Student: The target is a DUF3788 family protein from Bacteroidota, or possibly one domain of it: MNETMLLREKEVIPDDHTLEMAMGIVYPVYHKLMNIIKSEANGLTCQWNYYNDGKAWLMKAVWKKKTVFWLSVWEGYFKVGFFFTEKTITGIHELPISQMIKDSIPDARPVGRLIPLSINVEKTDQTDDLIQLVNYKKHLK

The starting design is a 65-residue minibinder: MFSRRFYLKMYLLALLDALDHGEGSEEEIEELAKEAAEVIEELSNPEDDTEESLKEVMDEYNEHQ

Predicted complex (target, then binder):
């Protein structure tokens, strides 16, 4: 599995052209996901920021000021990351999503109480699961 | 590939977001607030980096408001 992060140069702004070049064959998957979440029905907005400590551009997907997920670009895939609490992670097991995602929820946390859920996206058939997670995160209380 | 400071920066943004939106039980929210203070203190420490990481977090958080 390739673990090389892309979009590492601050001066290389992640416009559509840059993203297409960086993502290659997974760009159509990214483009489809963006069209769906930014649609009038879903209402997310997306913003790219450069993080000096990580030396990388990351995207934040937001719904009504709530951060829904973070996106990073890697060689051969893009990674979608969510954060949950112990209370809010439990509903994920009831979602109609792949068992692989449910099995990926860490038992031990790297830092503290928030539980990271990270999905490496490389195929179009992952889009439905992502939308399920997006809608779940949007409406958490 | 992620340095501890970079991960803590992303983690802090997630903590502040969860606090702003009340994501979690009342007990969890209290613990998240304590955790945010601890992460802020660690990011403010000039041990081997500048305080640029915390400033970036607070700038992004404040712009989102």
């Amino acid at each position: 599995m390739n673990e090389t992060m892309l979009l590492r140069e601050k001066e290389v702004i992640p416009d559509d052209h840059t993203l297409e070049m960086a993502m290659g064959i997974v760009y159509p998957v990214y483009h489809k996901l963006m069209n769906i979440i930014k649609s009038e029905a879903n209402g997310l907005t997306c913003q790219w920021n450069y993080y000096n400590d990580g030396k990388a551009w990351l995207m934040k997907a937001v719904w009504k000021k709530k951060t829904v997920f973070w996106l990073s670009v890697w060689e051969g895939y893009f990674k979608v990351g969510f954060f949950f609490t112990e209370k809010t992670i439990t509903g994920i097991h009831e979602l109609p999503i792949s068992q692989m995602i449910k099995d990926s929820i860490p038992d031990a946390r790297p830092v503290g109480r928030l539980i990271p859920l990270s999905i490496n996206v490389e195929k179009t058939d992952q889009t439905d699961d992502l939308i399920q997670l997006v809608n779940y995160k949007k409406h958490l209380k | 590939m992620f340095s501890r400071r970079f991960y803590l920066k992303m983690y802090l943004l997630a903590l502040l977001d969860a606090l702003d939106h009340g994501e979690g039980s009342e007990e969890e929210i209290e613990e998240l607030a304590k955790e945010a203070a601890e992460v802020i203190e660690e990011l403010s420490n000039p041990e081997d980096d500048t305080e640029e990481s915390l400033k970036e977090v607070m700038d992004e958080y404040n712009e989102h408001q």

Where do they meet?

Tutor: The binder's first helix lies across target strands bearing Y51, L58, W70 and F83. Its second helix meets the target loops around K87 and R113, and its third runs toward target K60, V62 and K65. All structures here are computed, and every verdict on binding is a prediction from a modelled interface, not a measurement.

Student: What does the substitution S25T do?

Tutor: Computed binding is essentially unchanged, so the starting design remains our reference, the design each candidate is built on and compared with. This loop serine only grazes target K87. Threonine rests against it more fully, to no evident benefit.

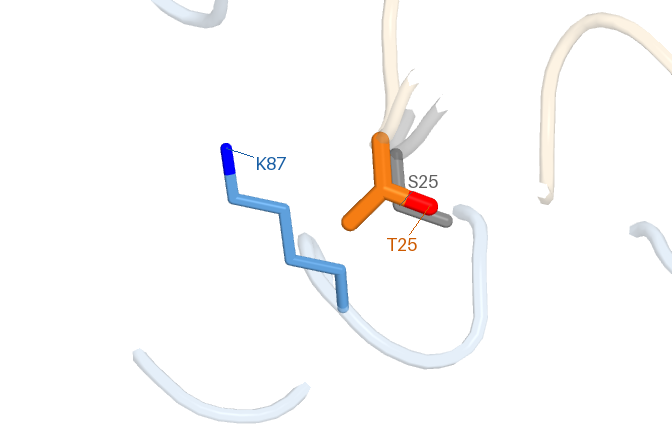
S25T beside target K87, with the old side chain gray, the new one orange and target residues blue. Throughout, dashed lines are the polar contacts of just the one model drawn; a bond that most other predictions lack is treated as absent in the text.

Student: And D17S with E60K?

Tutor: The calculation strongly disfavors them. In the reference, binder D17 hydrogen-bonds to target T67, while binder E60 bonds to target Y51 and forms a salt bridge with target K60. The candidate cannot be placed reliably. Lysine facing lysine could repel, but either substitution may be responsible.

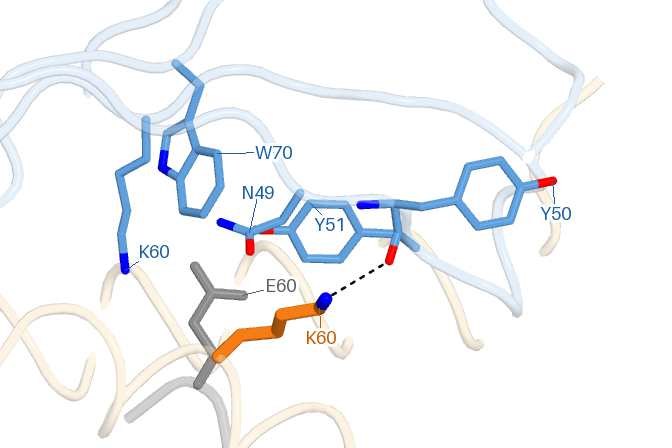
E60K with target N49, Y51, K60 and W70.

Student: What about H64Q?

Tutor: The modelled interface improves, and this becomes the reference. Histidine, at the end of the third helix, touches only target V62. Glutamine keeps that contact and hydrogen-bonds to target K60, T67 and the backbone of K65. Its flexible amide both donates and accepts hydrogen bonds, which probably suits this polar patch.

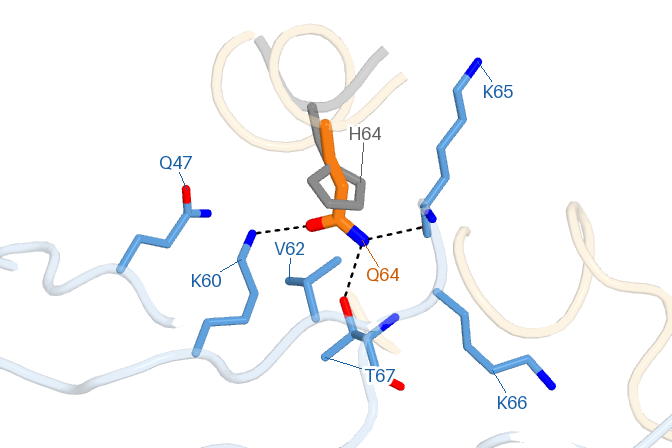
H64Q with target K60, V62, K65 and T67.

Student: How does F6T fare?

Tutor: It comes out about level and is not kept. In the first helix, phenylalanine lies against target Y51, D53, G54 and L58. Threonine retains Y51 and bonds to the G54 backbone, while binder F2 gains contact with target L58 and S72, perhaps compensating for the missing ring.

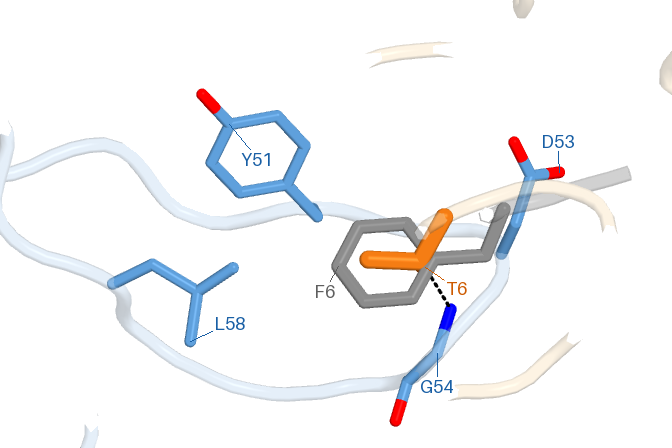
F6T with target Y51, D53, G54 and L58.

Student: And F6L?

Tutor: Computed binding goes up, so L6 joins Q64 in the reference. Leucine keeps the ring's contacts with target Y51, G54 and L58. Binder F2 now reaches target S72 and K79, and binder R5 pairs with target D53. Leucine may preserve nonpolar contact that threonine gives up, while leaving its neighbors more room than phenylalanine does.

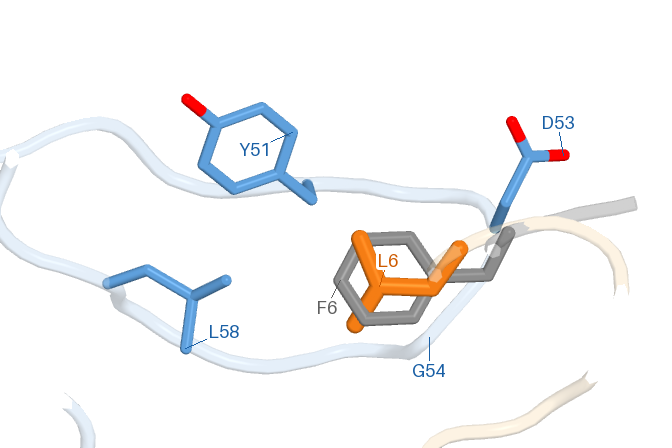
F6L with target Y51, D53, G54 and L58.

Student: What happens with L15A and Q64Y?

Tutor: The prediction hardly moves, and the reference stands. Alanine loses most of leucine's contact with target L114. Tyrosine trades glutamine's hydrogen bonds for one to target Q47, and lies against target K60 and V62. Both substitutions could be neutral, or their effects could cancel.

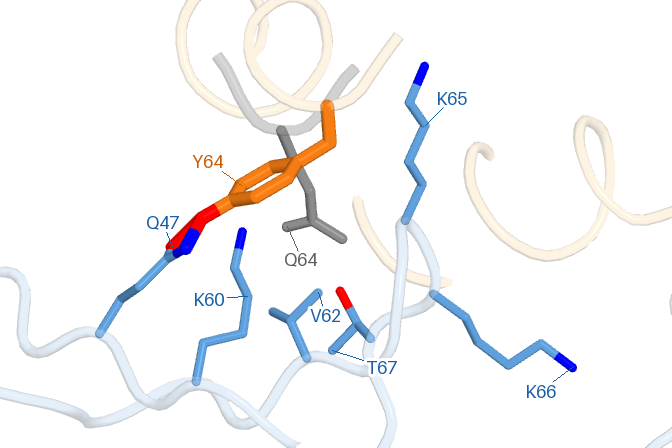
Q64Y with target Q47, K60 and V62.

Student: And L6E with Q64E?

Tutor: The modelled interface deteriorates sharply. Binder E6 loses leucine's contacts with target Y51 and L58, and brings a negative charge near target D53. Binder E64 replaces glutamine's hydrogen bonds with a salt bridge to target K60. Either is plausibly costly, and this candidate cannot separate them.

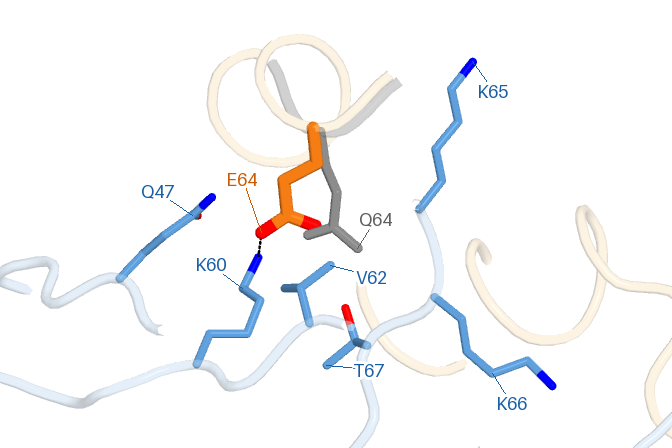
Q64E with target K60, V62, K65 and T67.

Student: What of A14Y with E56K?

Tutor: That pair is expected to hurt badly. In the reference, binder A14 sits against target W70 and F83, and binder E56 hydrogen-bonds to target N52. No dependable arrangement emerges for the candidate. Tyrosine may be too large for alanine's space, though that is only an inference.

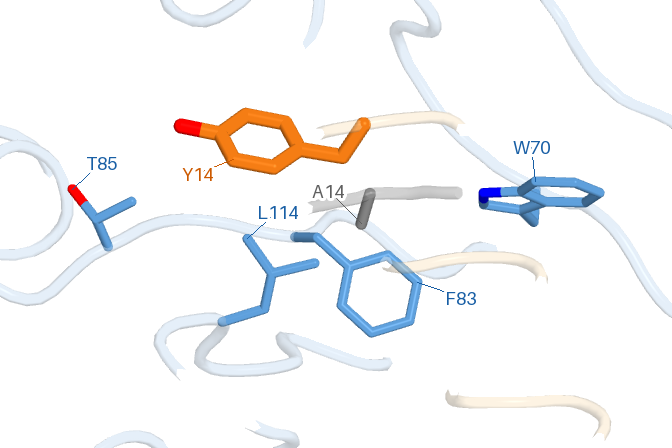
A14Y with target W70, F83, T85 and L114.

Student: Suppose L6F is combined with Q64F?

Tutor: Computed binding falls steeply. Restoring F6 undoes a favored substitution, and binder F2 loses target S72 and K79. Binder F64 touches target Q47, K60 and V62, but its ring cannot make glutamine's side-chain hydrogen bonds. Both changes may contribute.

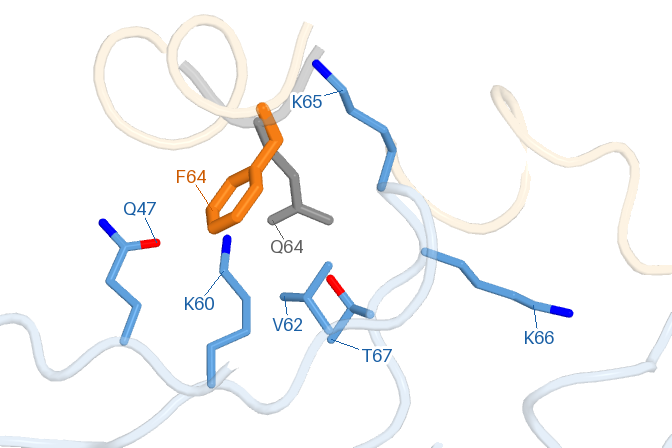
Q64F with target Q47, K60, V62 and K65.

Student: How about H21N and Q64N?

Tutor: They are disfavored by the calculation. Binder position 21 touches target K66 either way. Binder N64, however, only brushes target Q47, K60 and K65. Asparagine has glutamine's amide on a chain one carbon shorter, which suggests that reach matters as well as chemistry.

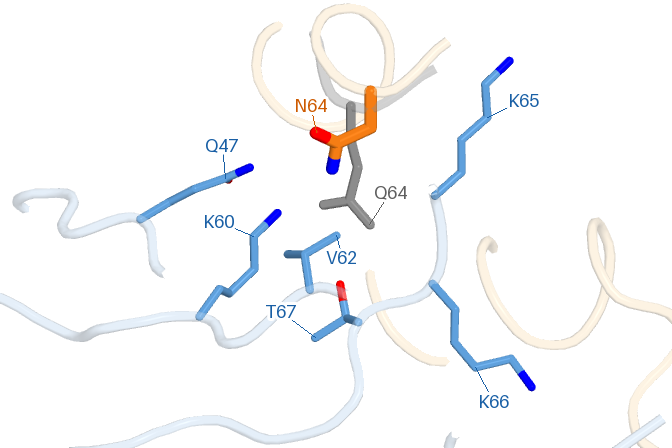
Q64N with target Q47, K60, K65 and T67.

Student: And H21M?

Tutor: The modelled interface is about as good as before, so histidine stays. Methionine keeps its contact with target K66 and adds target K65, while binder F2 loses target W74 and K79. An added local contact need not improve the whole.

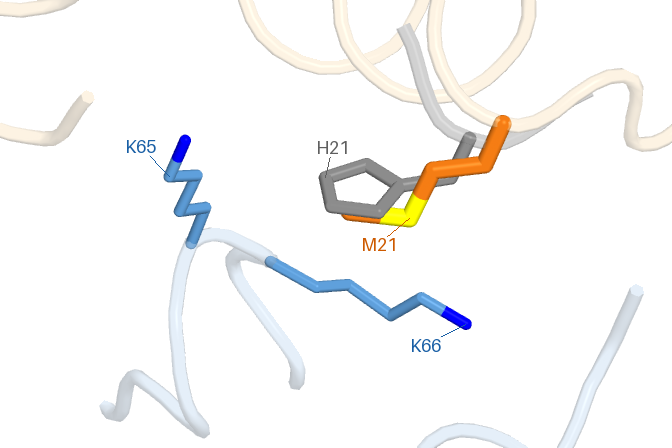
H21M with target K65 and K66.

Student: What do F2W and E31Q do?

Tutor: Together they are expected to hurt. Binder F2 fits among target M5, L58, S72, W74 and K79, whereas the larger tryptophan loses S72 and K79. Binder Q31 still touches target R113 but lacks glutamate's complementary charge. Poorer fit or reduced attraction could explain the result.

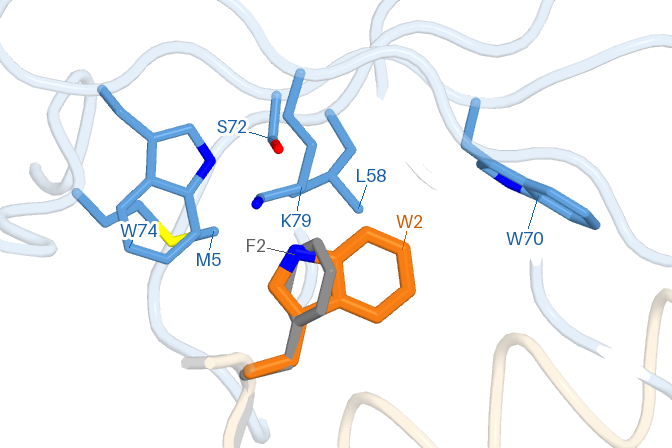
F2W with target M5, L58, S72, W74 and K79.

Student: What about E56L?

Tutor: The calculation has no real preference, and the reference is unchanged. Glutamate hydrogen-bonds to target N52 but sits near the like charge of target D53. Leucine makes no lasting contact, so losing the bond may offset relieving the repulsion.

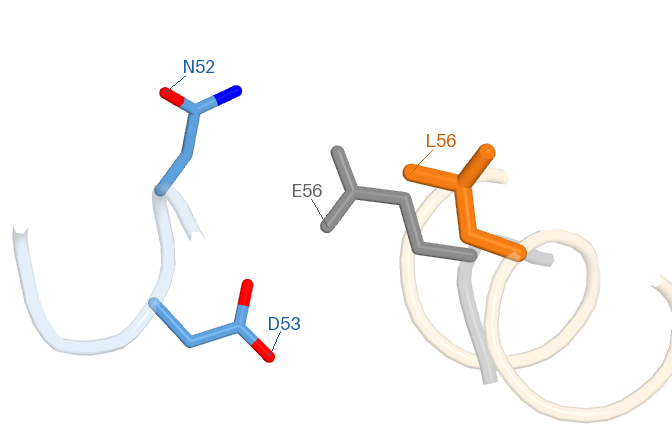
E56L with target N52 and D53.

Student: And L13F with E28G?

Tutor: This candidate is favored and becomes the reference. Binder L13 touches only target W70, while phenylalanine also reaches target K60 and T67. In the second helix, glycine gives up glutamate's bonds to the backbone of target E86 and K87, but removes a negative charge beside E86. Broader packing and less repulsion are both plausible, and neither substitution can take the credit alone.

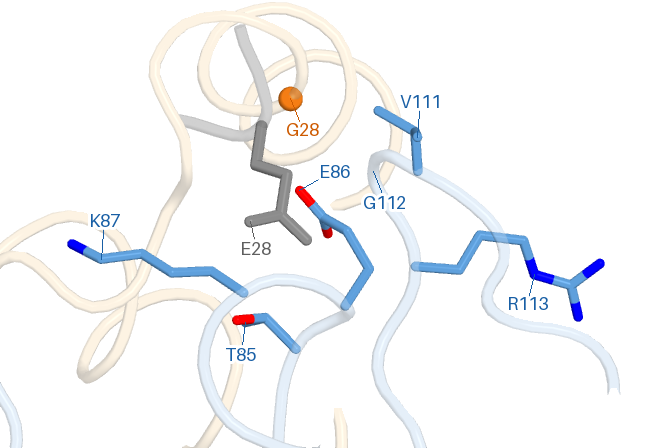
E28G with target E86, K87, V111 and G112.

Student: What does Q64E do by itself?

Tutor: Computed binding goes down. Glutamate forms a salt bridge with target K60 but loses glutamine's contacts with target V62, K65 and T67. Although similar in shape, it cannot donate a hydrogen bond, so the neutral amide's network appears more useful here than a charge pair.

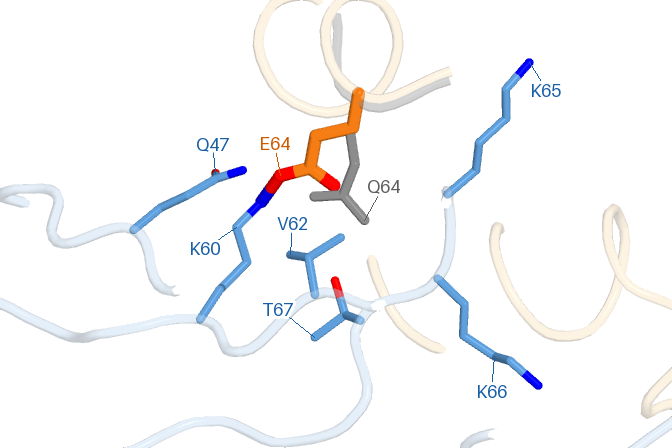
Q64E with target K60, V62, K65 and T67.

Student: How do A14R and D17I fare?

Tutor: They are heavily disfavored, and the candidate has no trustworthy placement. In the reference, binder A14 rests on target F83, and binder D17 touches target K66 and bonds to the backbone of target T67. Arginine may crowd the aromatic surface, and isoleucine's side chain cannot make that bond.

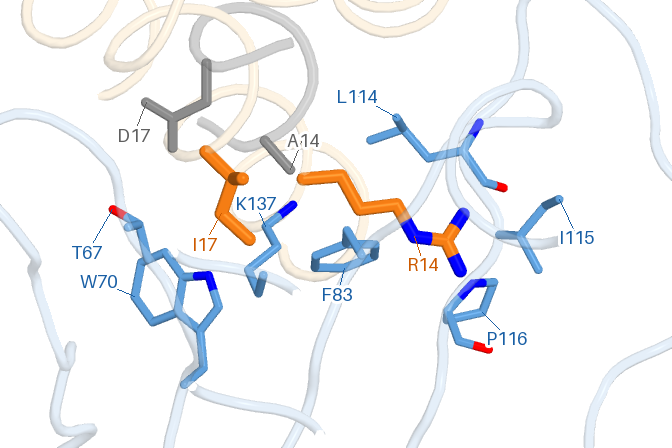
A14R and D17I laid onto the earlier design's pose, with target T67, W70, F83 and K137.

Student: And E63R?

Tutor: Computed binding holds steady, and the substitution is not kept. Neither side chain at this third-helix position stays in contact with the target, which probably explains why reversing the charge matters so little.

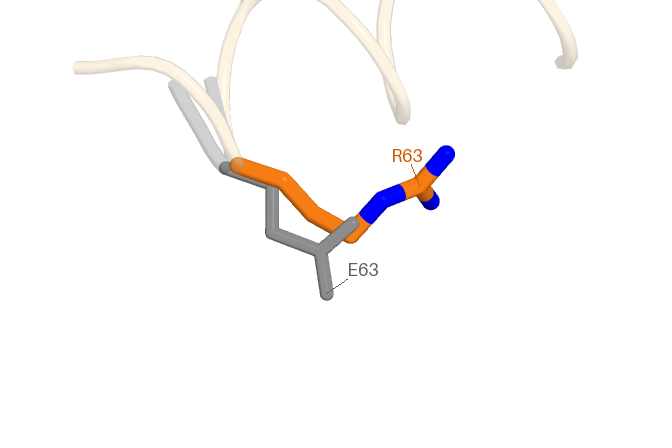
E63R, with no target residue close enough to be drawn.

Student: Which design is best overall?

Tutor: The one carrying F6L, L13F, E28G and H64Q, whose confidently modelled interface is predicted to be far better than the starting one: MFSRRLYLKMYLFALLDALDHGEGSEEGIEELAKEAAEVIEELSNPEDDTEESLKEVMDEYNEQQ

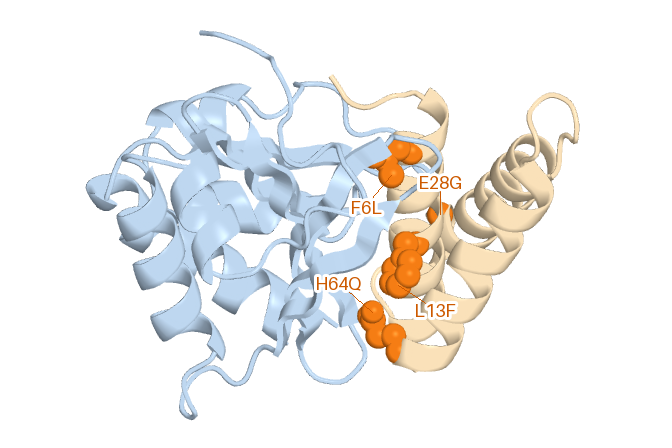
The final complex, with the target pale blue, the binder pale orange and the side chains that differ from the start as orange spheres.

Student: So what does this target want from a binder?

Tutor: The predictions favor a fitted nonpolar face: binder F2 by target M5 and W74, leucine at 6 against target Y51 and L58, M10 and F13 over target W70, and Y11 and a small A14 on target F83. F13 is supported only together with G28, which removes an acid beside target E86.

Around that face, they favor well-placed polar groups: binder D17 at target T67, binder E60 at target Y51 and K60, and especially glutamine at 64, linking target K60, T67 and the K65 backbone. Binder E23 also pairs with target K66 and K137, and binder E35 with target R113, though no candidate tests them.

The clearest thing to avoid is glutamate at 64. On the evidence of paired substitutions only, the predictions also caution against bulk at 14, tryptophan at 2, an acid at 6, asparagine or phenylalanine at 64, and giving up the acids at 17 and 60.